# Designing a minibinder against a DUF6933 domain, one substitution at a time

The target is a DUF6933 domain-containing protein from Vibrionaceae. DUF stands for "domain of unknown function", so its surface chemistry is the main guide to what a binder needs.

Target sequence: MYQLRCTKKVQDAFGLKPSDLAEAQDENFVIGNWYVNLFTVERRKCLVFMEEQTLMSFVLIGLRKEHIKDIGVIFKKGVLQLLELEGFPDDIIAAFERAPEKVLFTKTESRKLLGNMTDVLNGYEHYIYCDGGLQNCDLSDVTLRVNRTPQRNLGWDYPIDALNKLLGSAT

The binder is a 73-residue minibinder, and it began as this design.

Starting sequence: EWVMLWSRRFGGTSVVWYFANDDTFLVEVESRDERELVPATLTVPLGSSFSSFRALRRDAEALAREFERRRRR

The site on the target combines several kinds of surface. Helix residues V73, I74, L80 and I93 and strand residues L60 and I61 offer greasy patches. E84, D90 and E97 add negative charge, and the loop from Q135 to D138 exposes polar backbone groups. The starting binder laid its first strand beside target residues I61, L139 and S140, and set its first helix against the target's helices.

Nothing here was tested in a lab: the structures are models, and each effect was called from how a structure prediction model scored the interface. Each trial below is compared with the working design, meaning the best design up to that point.

## Trial 1: R54E

R54E, in the binder's first helix, was predicted to be harmful, so the working design stayed as it was. R54 had lain against the target's E84 and formed salt bridges with E84 and D90. E54 still rested on E84, but it brought a negative charge close to two others. Repulsion between like charges probably explains the loss. Elsewhere, the binder's W17 lost its contact with target Q135.

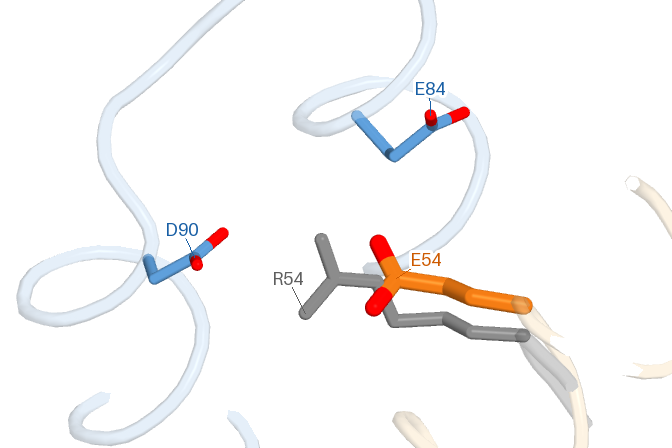
R54E in trial 1, with the old binder side chain in gray, the new one in orange and target residues E84 and D90 in blue. Throughout, dashed lines are the polar contacts of just the one model drawn; the discussion ignores those that don't recur across predictions.

## Trial 2: R9Q

R9Q, in the binder's first strand, was computed to be favorable and was carried forward. The R9 side chain had hydrogen-bonded to the backbone of target residues Q135, N136 and C137. Q9 kept such bonds to Q135 and C137, and lay against N136, C137 and D138. The binder's own backbone at this position stayed bonded to D138 throughout. A smaller, uncharged but still polar side chain may simply suit this loop better, though the contacts alone do not prove it. Nearby, the S7 side chain gained a hydrogen bond to the backbone of C137, while V3 lost contact with L60 and G62.

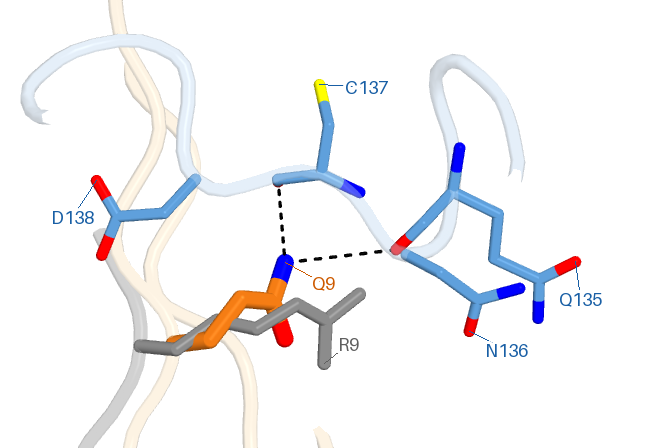
R9Q in trial 2, shown with target residues Q135, N136, C137 and D138.

## Trial 3: M4L and W6D

M4L and W6D, both in the first strand, were tried together and came out as a large predicted loss; neither was kept. In the working design, M4 paired backbone to backbone with the target's I61 and also covered it with its side chain, while W6 sat against S140. The model could not place the double variant reliably, so its new contacts cannot be read. Nor can the loss be divided between the two substitutions.

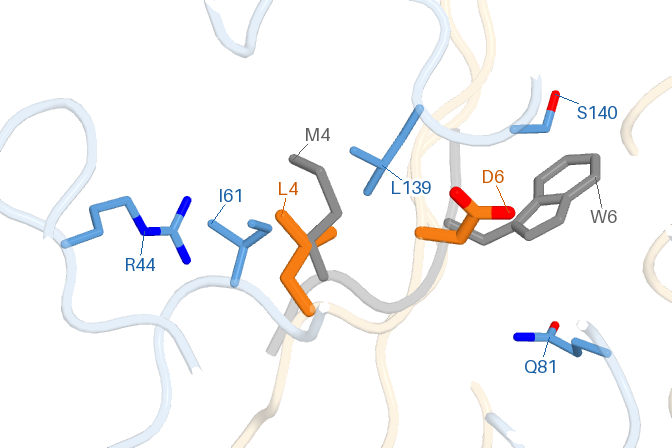
M4L and W6D in trial 3, with the variant laid onto the earlier design's pose, near target residues R44, I61, Q81, L139 and S140.

## Trial 4: L46A and G47S

L46A and G47S, neighbors in a binder loop, were together predicted to be helpful, and both joined the working design. L46 had rested on the target's V73, and the much smaller A46 only grazed it. Position 47 had no steady contact with the target as either glycine or serine. Elsewhere, V3 gained contact with I74 and L5 with K77, while F19 let go of H67. The local contacts do not explain the gain, and the pair leaves open which substitution mattered.

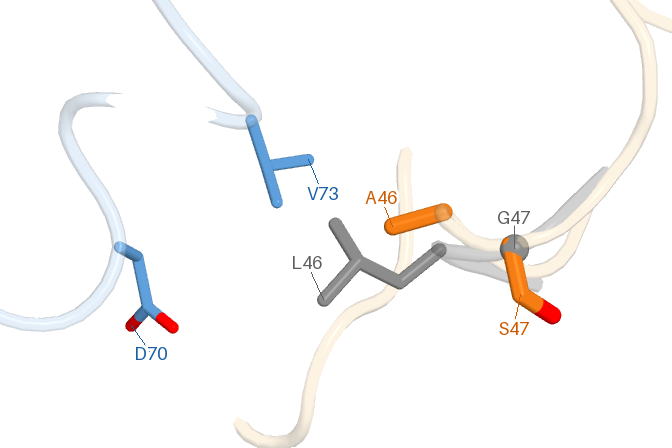
L46A and G47S in trial 4, shown with target residues D70 and V73.

## Trial 5: W17F

W17F, in the binder's second strand, was a predicted gain, and F17 entered the working design. W17 had made only marginal contact with the target's Q81. F17 lay against both Q81 and K77, which suggests that the smaller aromatic ring fit this spot more closely. Other contacts shifted too. M4 reached L139, F19 regained H67, and R57 hydrogen-bonded to Q81, but E1 lost a salt bridge with R64 and W6 moved off L85 and S140.

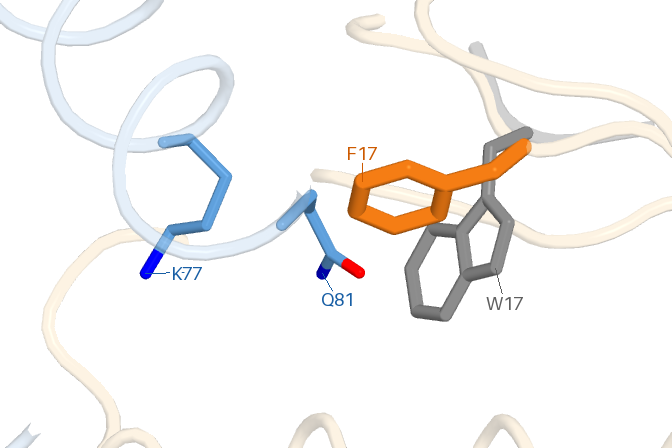
W17F in trial 5, shown with target residues K77 and Q81.

## Trial 6: M4L and Q9R

M4L and Q9R, both in the first strand, were together computed to be strongly unfavorable, and the working design kept M4 and Q9. L4 preserved the backbone pairing with the target's I61 and still covered that residue, but lost M4's contact with L139. The R9 side chain bonded to the backbone of N136 alone, where Q9 had bonded to that of Q135 and C137. Next door, the binder's R8 lost its salt bridge with D138 and its contact with S140. Crowding two positive charges together may have disturbed R8, but the trial cannot say how much each substitution cost.

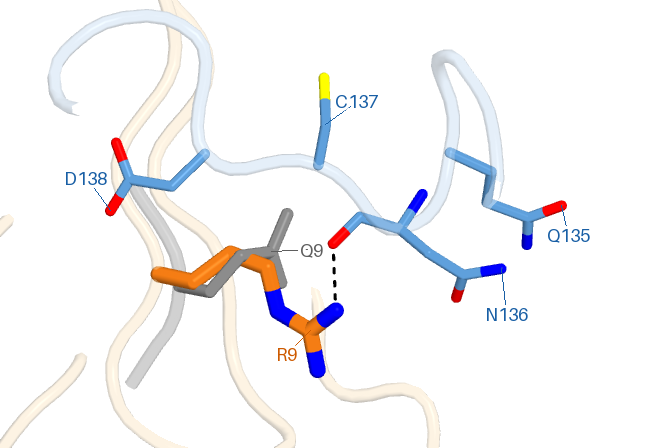
Q9R in trial 6, shown with target residues Q135, N136, C137 and D138.

## Trial 7: R8K and Q9R

R8K and Q9R, adjacent in the first strand, were together predicted to be harmful, and neither was adopted. R8 had held a salt bridge with the target's D138 and lain against S140; K8 hardly met either. The R9 side chain bonded to the backbone of Q135 and N136, and kept Q9's contacts with N136, C137 and D138. Lysine carries the same charge as arginine, so charge alone did not preserve the salt bridge in this model. F17 also lost K77, and F19 lost H67. The two substitutions cannot be judged separately.

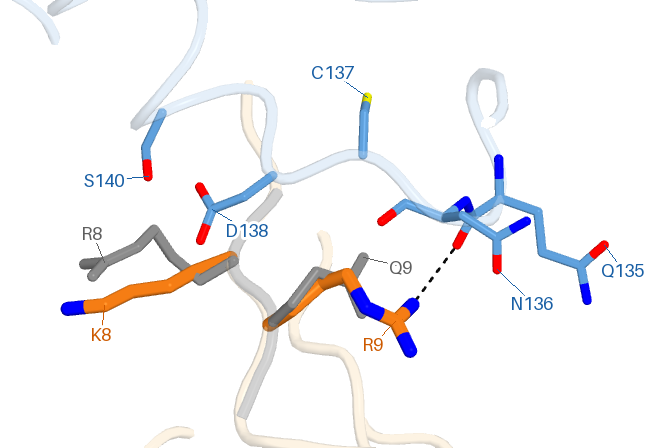
R8K and Q9R in trial 7, shown with target residues Q135, N136, C137, D138 and S140.

## Trial 8: F50W

F50W, in the first helix, was predicted to be harmless, with little change either way, and F50 stayed. F50 lay among target residues K77, L80, Q81, E84, I93 and E97. W50 kept nearly all of that contact and added a side-chain hydrogen bond to E84, while the backbone bond to E97 survived. Both residues are large and aromatic, which probably explains why the exchange was tolerated. Elsewhere, L5 gained I74, but F17 lost K77 and Q81.

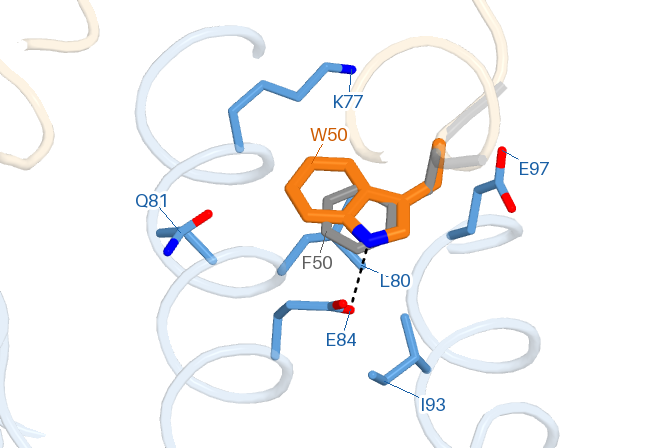
F50W in trial 8, shown with target residues K77, L80, Q81, E84, I93 and E97.

## Trial 9: M4L

M4L, this time alone, was a predicted loss, so M4 remained. The backbone pairing with the target's I61 held, as did the side chain's contact with it, but L139 was no longer reached. Methionine's longer side chain may help it touch both residues. F17 also lost K77 and F19 lost H67, so the effect was not confined to position 4.

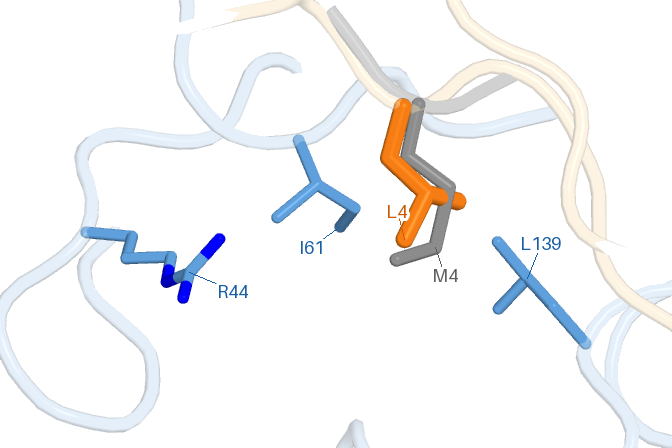
M4L in trial 9, shown with target residues R44, I61 and L139.

## Trial 10: W6D

W6D, in the first strand, was computed to be roughly neutral, and W6 stayed in the working design. W6 had hydrogen-bonded to the target's Q81 and rested against it. D6 stayed against Q81, and also touched S140 and hydrogen-bonded to both its backbone and its side chain. The neighboring target residues are polar, so a small acidic side chain could plausibly replace a large aromatic one here. There were trade-offs: L5 gained contact with I74, while F17 lost K77 and Q81.

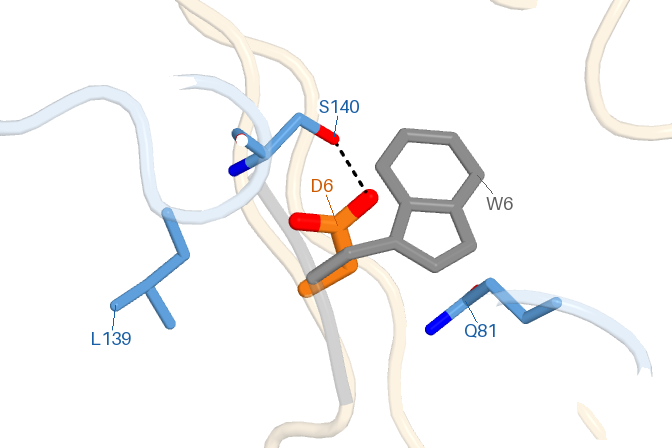
W6D in trial 10, shown with target residues Q81, L139 and S140.

## Trial 11: N21F

N21F, in the second strand, was predicted to be harmful and was not kept. Neither N21 nor F21 had any steady contact with the target. Farther away, E1 gained a salt bridge with the target's R44, while F19 lost H67. These shifts do not clearly account for the result.

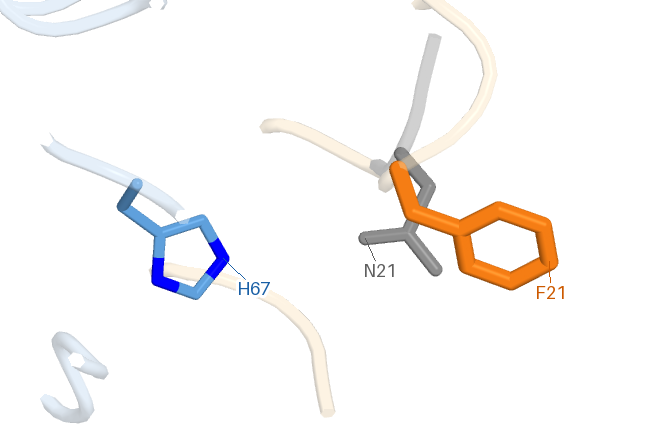
N21F in trial 11, shown with target residue H67.

## Trial 12: L5I

L5I, in the first strand, was computed to be unfavorable, and L5 was retained. L5 had lain against the target's L60 and K77, whereas I5 touched only L60. The two side chains are equally greasy and equal in size, so the difference probably lies in shape: isoleucine branches closer to the backbone.

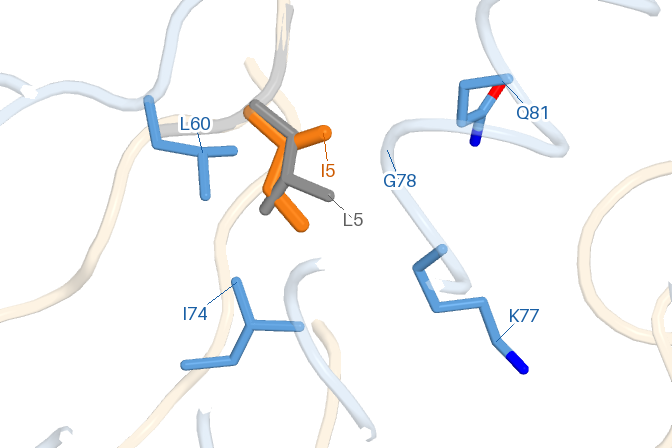
L5I in trial 12, shown with target residues L60, I74, K77, G78 and Q81.

## Trial 13: R54P

R54P, in the first helix, was a large predicted loss, and the working design kept R54. P54 still touched the target's E84, but the salt bridges with E84 and D90 were gone. Proline has no charge to offer those acids and is also a poor fit within most helices, so either effect could have contributed. F17 lost K77 as well.

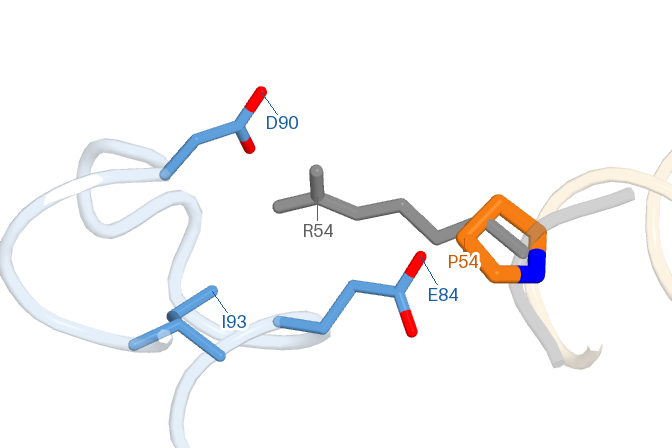
R54P in trial 13, shown with target residues E84, D90 and I93.

## Trial 14: M4L and F50W

M4L and F50W, one in the first strand and one in the first helix, were together predicted to make little difference, and neither was adopted. L4 kept its pairing and contact with the target's I61 but missed L139. W50 again hydrogen-bonded to E84 and kept most of F50's surroundings. M4L had been unfavorable alone, so W50 may have offset some of its cost, but the contacts do not show how.

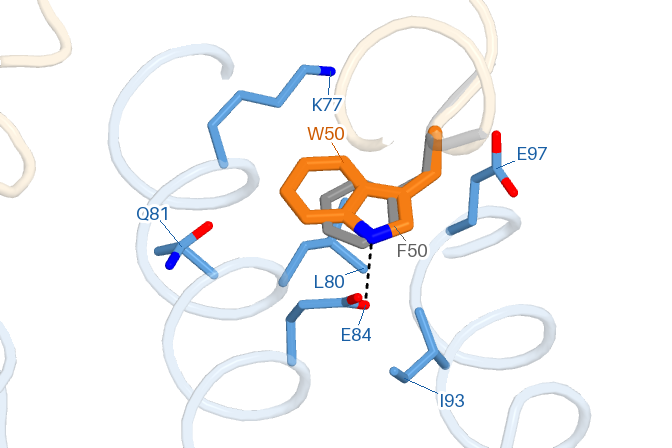
F50W in trial 14, shown with target residues K77, L80, Q81, E84, I93 and E97.

## Trial 15: F19I

F19I, in the second strand, was computed to be strongly unfavorable, and F19 was kept. F19 had spanned the target's H67, D70 and I74. I19 held on to I74 and met K77, but lost H67 and D70. A smaller side chain without a ring probably covers this patch less well. The binder's R8 also lost its salt bridge with D138, so the disturbance reached beyond position 19.

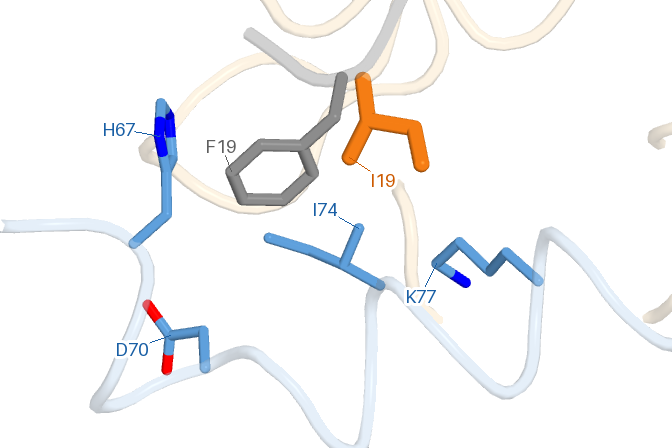
F19I in trial 15, shown with target residues H67, D70, I74 and K77.

## The best design

The best design overall was the one reached in trial 5, carrying R9Q, L46A, G47S and W17F. It was predicted to be far better than the starting design, with a confidently modelled interface. Whether it binds in reality is unknown.

Final sequence: EWVMLWSRQFGGTSVVFYFANDDTFLVEVESRDERELVPATLTVPASSSFSSFRALRRDAEALAREFERRRRR

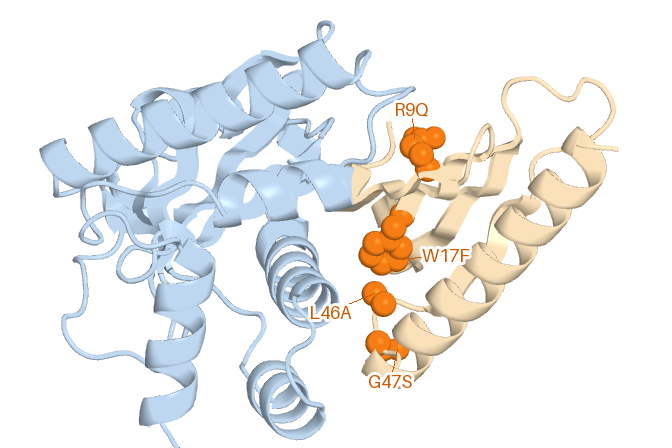
The whole final complex, with the target in pale blue, the binder in pale orange and the side chains that differ from the start as orange spheres.

## What this target wants from a binder

The predictions favor a first strand that pairs with target residues I61, L139 and S140. Within it, position 5 wants leucine, against L60 and K77. Methionine looks better than leucine at position 4, though that preference faded when F50W was also present. Position 6 accepted either tryptophan or aspartate in the later design.

Near the Q135–D138 loop, the predictions favor an uncharged polar side chain at position 9: glutamine beat arginine directly, and both returns to arginine fared worse, although each came with a second substitution. Arginine at position 8 can pair with D138, but lysine was never tested there alone.

On the second strand, a phenylalanine at position 17 was favored over tryptophan, and one at position 19, near H67, D70 and I74, over isoleucine. Phenylalanine is best avoided at position 21, for reasons the contacts leave unclear.

On the first helix, position 50 wants a large aromatic residue, either phenylalanine or tryptophan. Position 54 wants arginine's positive charge facing E84 and D90; avoid a negative charge or proline there. In the loop, alanine and serine at positions 46 and 47 were favored as a pair, so their separate contributions remain open.